A phenylalanine on one strand of the target, a legumin type B-like protein from Pentapetalae, lay at the heart of this site, where framework and loop residues of the starting nanobody converged on its ring. All structures and binding effects described here were computed, and none was measured.

Target sequence: METDLSPKLAKKVYGGDGGAYYAWCPEELPMLRQGNIGAAKLALEKNGFALPRYSDSAKVAYVLQGSGVAGVVLPEKEEKVVAIKKGDAIALPFGVVTWWYNKEDTELVVLFLGDTKTGHKAGSFTDFYLTGSNGIWRCARY

Starting nanobody: EVQLVESGGGVVQPGGSLRLSCVASRITSDIDLMAWYRQTPGNQRDWLATISGNGRTNYADSVKGRFTVSRDNAKNTVYLQMNSLRPEDTALYYCRDMERGYWGQGTLVTVSS

Modelled complex:
Amino acid sequence: METDLSPKLAKKVYGGDGGAYYAWCPEELPMLRQGNIGAAKLALEKNGFALPRYSDSAKVAYVLQGSGVAGVVLPEKEEKVVAIKKGDAIALPFGVVTWWYNKEDTELVVLFLGDTKTGHKAGSFTDFYLTGSNGIWRCARY
Amino acid sequence: EVQLVESGGGVVQPGGSLRLSCVASRITSDIDLMAWYRQTPGNQRDWLATISGNGRTNYADSVKGRFTVSRDNAKNTVYLQMNSLRPEDTALYYCRDMERGYWGQGTLVTVSS
Repeated sequence: METDLSPKLAKKVYGGDGGAYYAWCPEELPMLRQGNIGAAKLALEKNGFALPRYSDSAKVAYVLQGSGVAGVVLPEKEEKVVAIKKGDAIALPFGVVTWWYNKEDTELVVLFLGDTKTGHKAGSFTDFYLTGSNGIWRCARY
Repeated sequence: EVQLVESGGGVVQPGGSLRLSCVASRITSDIDLMAWYRQTPGNQRDWLATISGNGRTNYADSVKGRFTVSRDNAKNTVYLQMNSLRPEDTALYYCRDMERGYWGQGTLVTVSS
């Protein structure tokens, strides 16, 4: 039996007012599990806001399309607010809280790639809203 | 620089309501993404809600359904309508211009019998 190596589109994990969050899930891409690789993307339309959240995994965020603003809060540090544009990368270590905003007409698309070794599930990010939300952004259970 | 002034805080009984205001002044360009936060002693400021320039809103789960953010662009003012207040809502409430990173001075809300 051959492993399915076909490329896959990201699966919508969460949609909200102004945007959606997509993930490549280890159930469709088993090598993500084997390699402890997480992959996801955020897409925000104009005036879309991604709520403050943190992850069980360290990531690099890469701006695939558009421009916008990101807030980044390191543990025990003041928030930094940065402008971002296509081609930019931001390192997101453990414990970082981020939020994202698009004020422009072009859709803002941010790719997240990271190491899931310390996460809840190999090959999958688990993200939590900062404010005690029950919302958890992760691939569906089997 | 933009100056933000919150008002409308006070003492209210559980189940009560308050409406907070945040007036922006010294504006050199349009305000866009505005937010409300709150802070209890010894803790970091917690994000509660945002409103974008076109009126799009987002809420933390802890306040969704009880709090409503709105804006009056003619007055450069953002509002937070707080209903069904609980003792755990007792905090110093801040308005923020998210893109510029400016904070107001805060207005105190106390929910107590």

Residues are numbered sequentially along each chain, not by an antibody scheme.

The first design made the replacement Ser52→Gly in CDR2, where the serine had rested against the target's Asn47 and Tyr101. This was predicted to be very harmful. No reliable binding arrangement emerged, perhaps because glycine removed a small supporting side chain and loosened the loop.

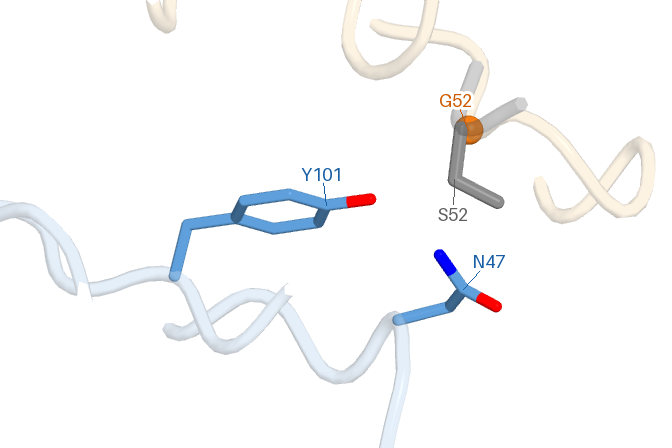
Ser52→Gly beside target Asn47 and Tyr101, with the old side chain in gray, the new in orange and target residues in blue. Here and below, any dashes link polar atoms that lie close in one sampled model; the text counts only contacts that most of the models share.

Next came Gly101→Val, at a CDR3 position with no lasting contact with the target. It was predicted to be helpful and became the best design so far. The valine reached the target's Val81, while the binder's Arg56 gained contact with target Asn47. Pairing two hydrophobic side chains probably extended the buried surface.

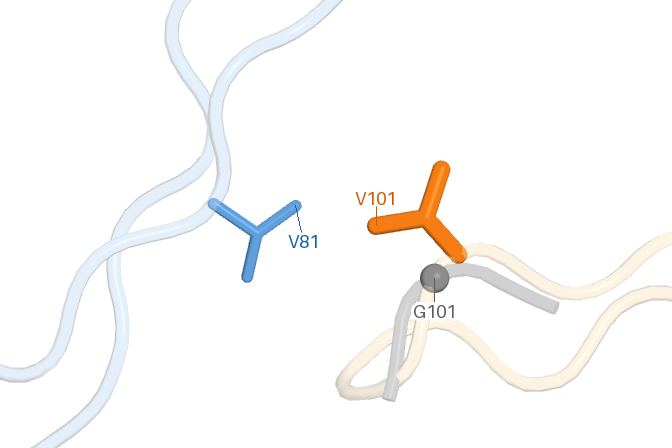
Gly101→Val with target Val81.

With Val101 carried forward, Met98→Phe altered a CDR3 residue lying against the target's Phe49 and Trp99. The prediction was that it was very harmful. The ring kept both partners, but the binder's Trp47 lost target Phe49 and Pro52, and its Asn54 lost a hydrogen bond to target Asn47. The rigid ring may have fitted poorly in these surroundings, though the contacts did not establish why.

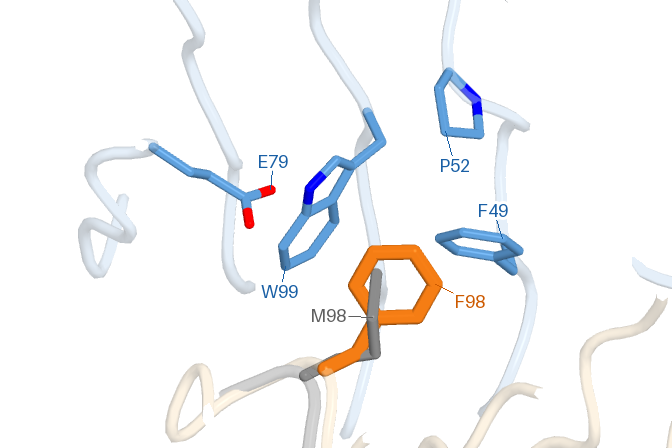
Met98→Phe among target Phe49, Pro52, Glu79 and Trp99.

In CDR1, Asp32→Tyr replaced a residue that both touched and hydrogen-bonded to the target's Tyr101. This was predicted to be harmful. The tyrosine still touched that ring, but the hydrogen bond vanished, as did the one from binder Asn54 to target Asn47. Aromatic contact apparently could not substitute for a short acceptor.

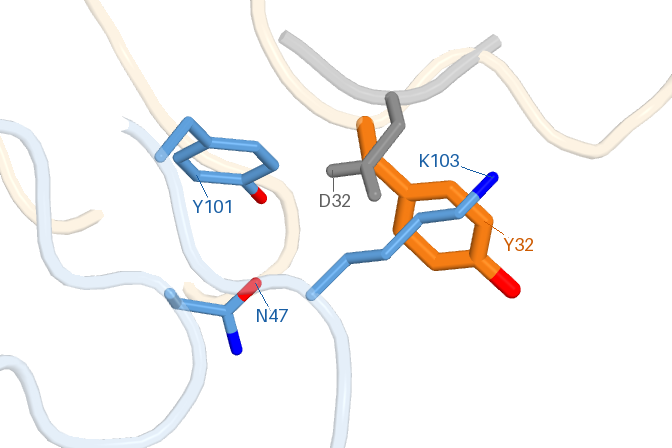
Asp32→Tyr near target Asn47, Tyr101 and Lys103.

Asp32→Lys reversed the charge of the same partner of target Tyr101. The modelled effect was severely harmful, and the complex could not be placed with confidence. Lysine cannot accept a hydrogen bond, and the target's nearby Lys103 may have repelled it.

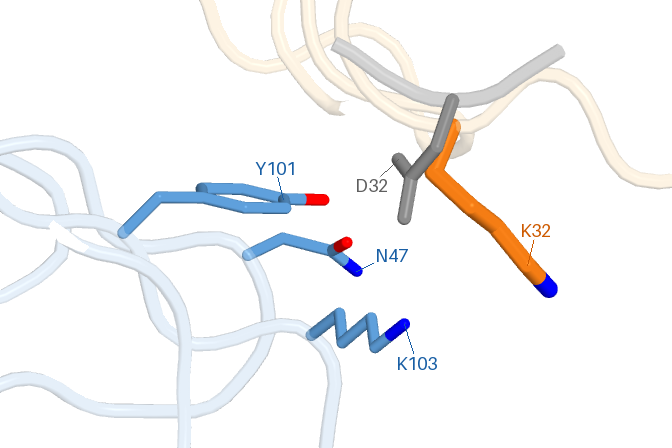
Asp32→Lys near target Asn47, Tyr101 and Lys103.

Met98→Trp put the largest side chain where methionine had met the target's Phe49 and Trp99. It was predicted to be highly harmful. The model found no dependable fit, suggesting that the indole was too bulky for the space.

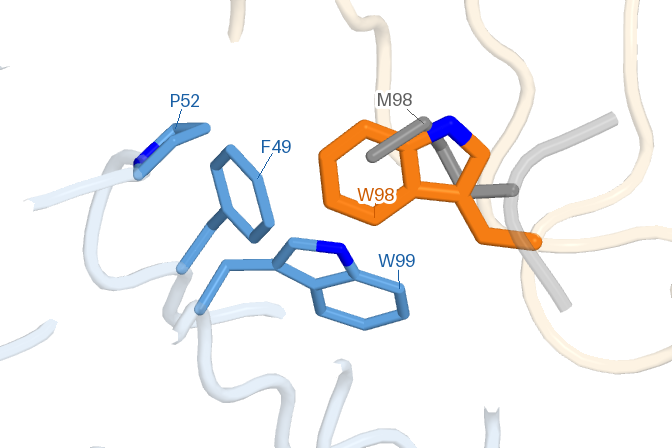
Met98→Trp with target Phe49, Pro52 and Trp99.

Arg56→Phe changed a CDR2 residue that formed salt bridges with the target's Asp17 and Glu45 and touched its Gly18 and Asn47. Predictions marked it as very harmful, leaving the binder's position uncertain. A nonpolar ring presumably left both carboxylates without a partner.

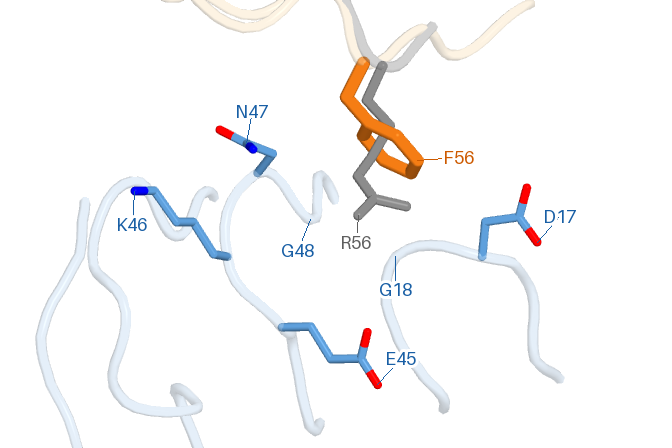
Arg56→Phe near target Asp17, Gly18 and Glu45 through Gly48.

Thr50→Arg lengthened a CDR2 side chain that sat against the target's Phe49. This was predicted to be strongly harmful. No credible complex formed, probably because a long, charged residue was hard to bury beside that ring.

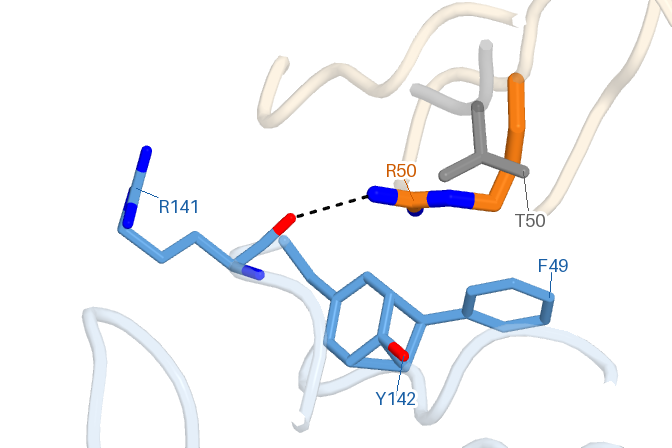
Thr50→Arg with target Phe49, Arg141 and Tyr142.

In CDR3, Arg96→Ile replaced the salt-bridge partner of the target's Glu79. The computed result was very harmful, with no trustworthy placement of the binder. Isoleucine has neither arginine's charge nor its reach, so the glutamate was likely left unpaired.

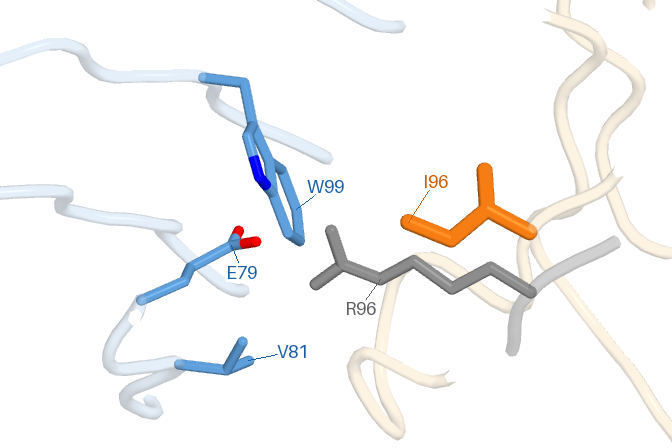
Arg96→Ile with target Glu79, Val81 and Trp99.

Gly53→Tyr added a ring in CDR2, where glycine had only grazed the target's Asn47 and Tyr101. It was predicted to be harmful. The tyrosine found no stable partner, and the loop may have needed glycine's backbone freedom to approach the target.

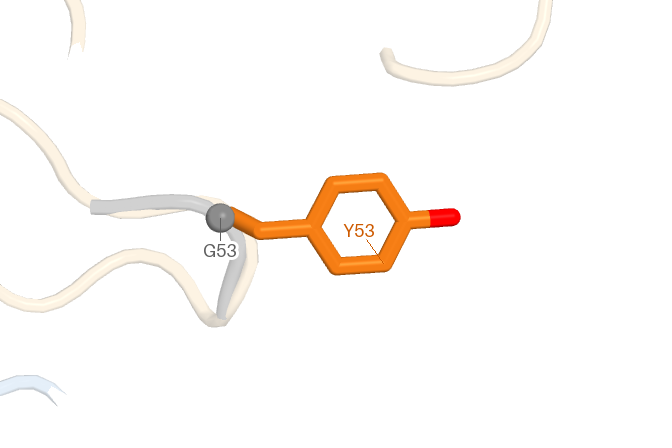
Gly53→Tyr, with no target residue close enough to be drawn.

Arg56→His revisited the residue that paired with the target's Asp17 and Glu45. The prediction came out as harmful. Histidine merely brushed target Asp17 and Asn47 and made neither salt bridge, plausibly because it is shorter and mostly uncharged.

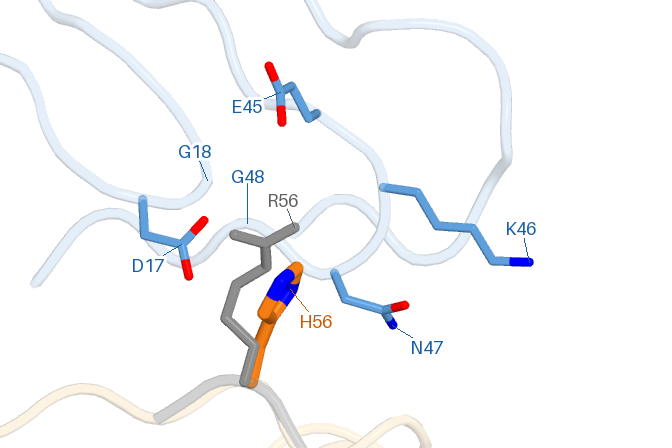
Arg56→His near target Asp17, Gly18 and Glu45 through Gly48.

Tyr59→Leu changed a CDR2 residue that had just skimmed the target's Leu51. This was predicted to be harmless but brought no gain, so it was not kept. The leucine made no persistent contact, and binder Arg56 lost its touch on target Asn47. The position seemed peripheral.

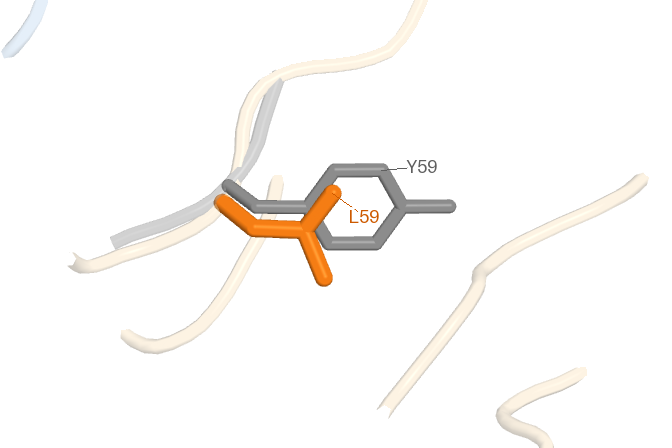
Tyr59→Leu, with no target residue near enough to be shown.

Asn58→Arg enlarged a CDR2 residue nestled against the target's Phe49 and Leu51. It was predicted to be harmful. Arginine kept the Leu51 contact and hydrogen-bonded to the Phe49 backbone, but the binder's Trp47 lost target Phe49 and Pro52, and its Arg56 lost target Asn47. The new bond probably did not repay crowding a hydrophobic patch with a charge.

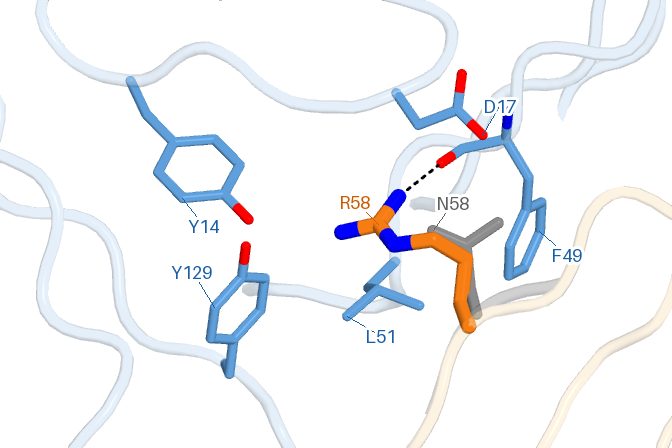
Asn58→Arg among target Tyr14, Asp17, Phe49, Leu51 and Tyr129.

Asn58→Ala shortened that same neighbour of target Phe49 and Leu51. Predicted to be helpful, it joined Val101 in the best design so far. Alanine kept both contacts, binder Leu33 reached target Trp99, binder Ser52 reached target Phe49, and the binder's Gly53 backbone hydrogen-bonded to target Tyr101. The binder's Trp47 again lost target Phe49 and Pro52, and its Asn54 lost the bond to target Asn47, so those losses need not be costly. A small nonpolar side chain apparently let the binder settle closer.

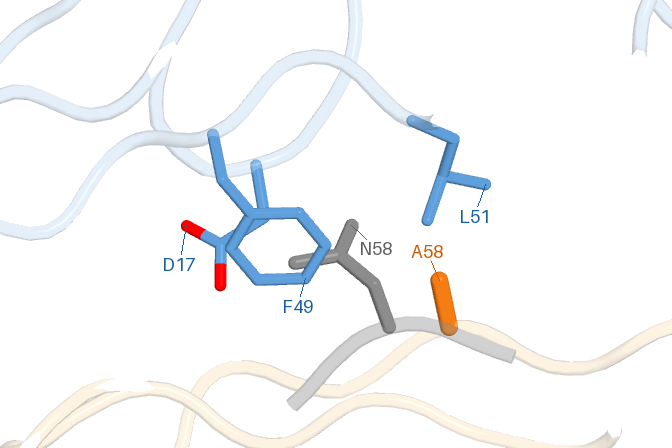
Asn58→Ala with target Asp17, Phe49 and Leu51.

Arg56→Lys followed. The arginine now also hydrogen-bonded to the backbone of target Lys46 and Asn47, besides pairing with Asp17 and Glu45. The replacement was predicted to be harmful. Lysine touched only target Asp17 and Gly18, without salt bridges, suggesting that the broad guanidinium group mattered as well as the charge.

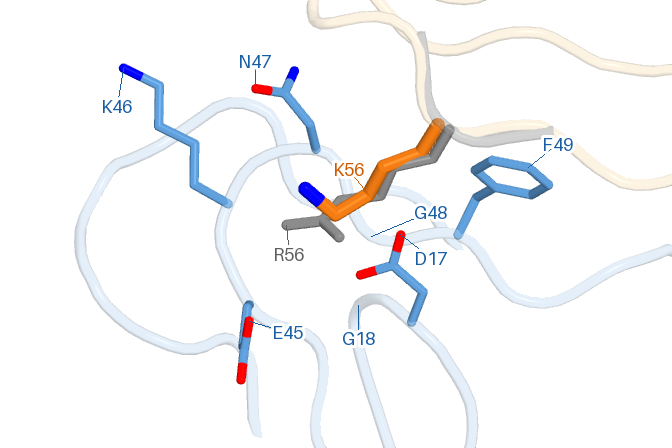
Arg56→Lys near target Asp17, Gly18 and Glu45 through Phe49.

Met98→Ile was made where methionine now touched only the target's Trp99. The model judged it very harmful and gave no convincing complex. Isoleucine branches close to the backbone and may have lacked the shape and reach required.

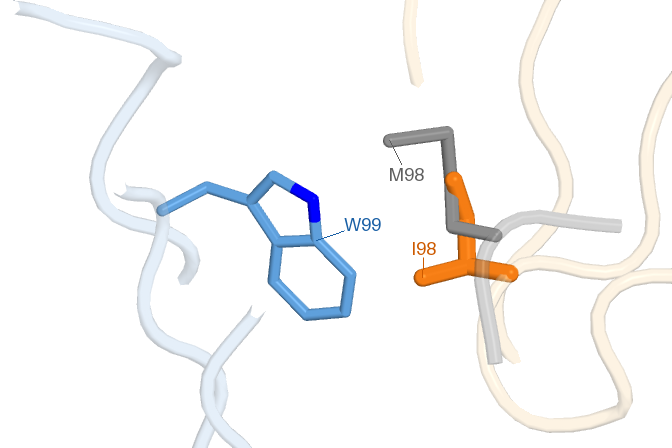
Met98→Ile with target Trp99.

Met98→Phe was then tried with Ala58 present, again replacing the methionine against target Trp99. This time it was predicted to be helpful and became the best design so far. The ring met both Trp99 and Pro52 of the target, and binder Thr50 gained target Leu51. Only position 58 differed from the earlier attempt, so the alanine probably allowed a seating that accommodated the ring.

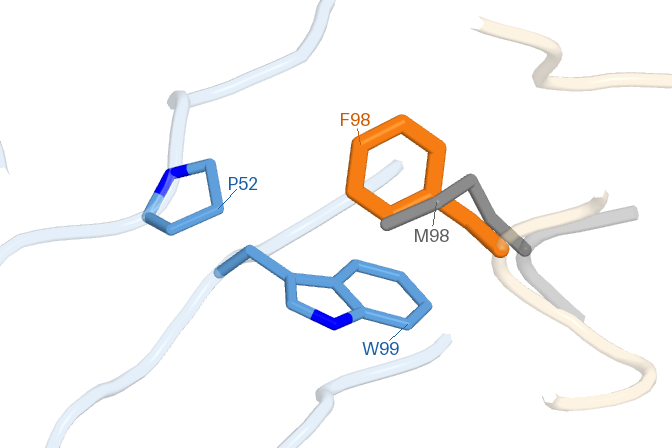
Met98→Phe with target Pro52 and Trp99.

Asn54→Asp charged a CDR2 residue that, in the current model, touched and once more hydrogen-bonded to the target's Asn47. This was predicted to be very harmful. Both interactions survived, so the contacts did not explain the result. One possibility was the cost of partly burying a carboxylate.

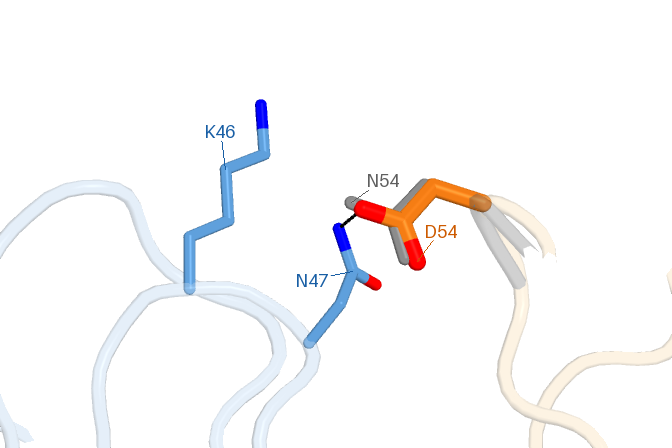
Asn54→Asp with target Lys46 and Asn47.

The best design overall combined Gly101→Val, Asn58→Ala and Met98→Phe. It was predicted to bind far better than the starting nanobody, with a confidently modelled interface.

Final sequence: EVQLVESGGGVVQPGGSLRLSCVASRITSDIDLMAWYRQTPGNQRDWLATISGNGRTAYADSVKGRFTVSRDNAKNTVYLQMNSLRPEDTALYYCRDFERVYWGQGTLVTVSS

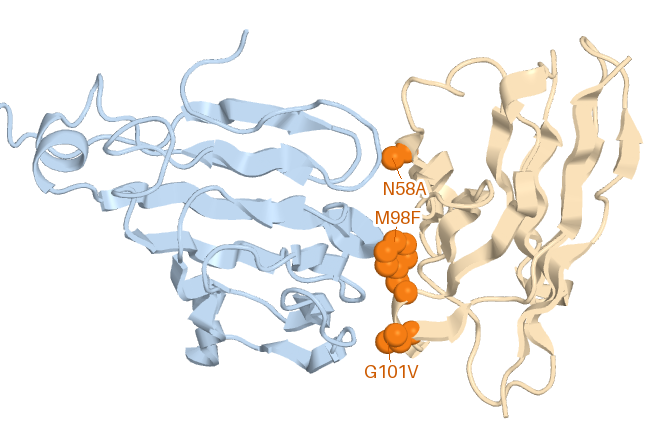
The final complex, with the target in pale blue, the binder in pale orange and the side chains that differ from the start as orange spheres.

The predictions favored compact binder side chains around the target's Phe49 and Leu51: Leu33, Thr50, Ser52 and Ala58, with framework Trp47 alongside. They also favored binder Val101 against target Val81, and Phe98 against target Pro52 and Trp99, the latter only once Ala58 was present. Around this core, the preferred binder partners were Arg56 for target Asp17 and Glu45, Arg96 for Glu79, Asp32 and the Gly53 backbone for Tyr101, and neutral Asn54 for Asn47. Binder Glu99 paired with target Lys103 but was never varied. The predictions argued against arginine at binder positions 50 or 58, tryptophan or isoleucine at 98, glycine at 52, a bulky ring at 53, a negative charge at 54, and giving up Asp32, Arg96 or Arg56, the last even for lysine.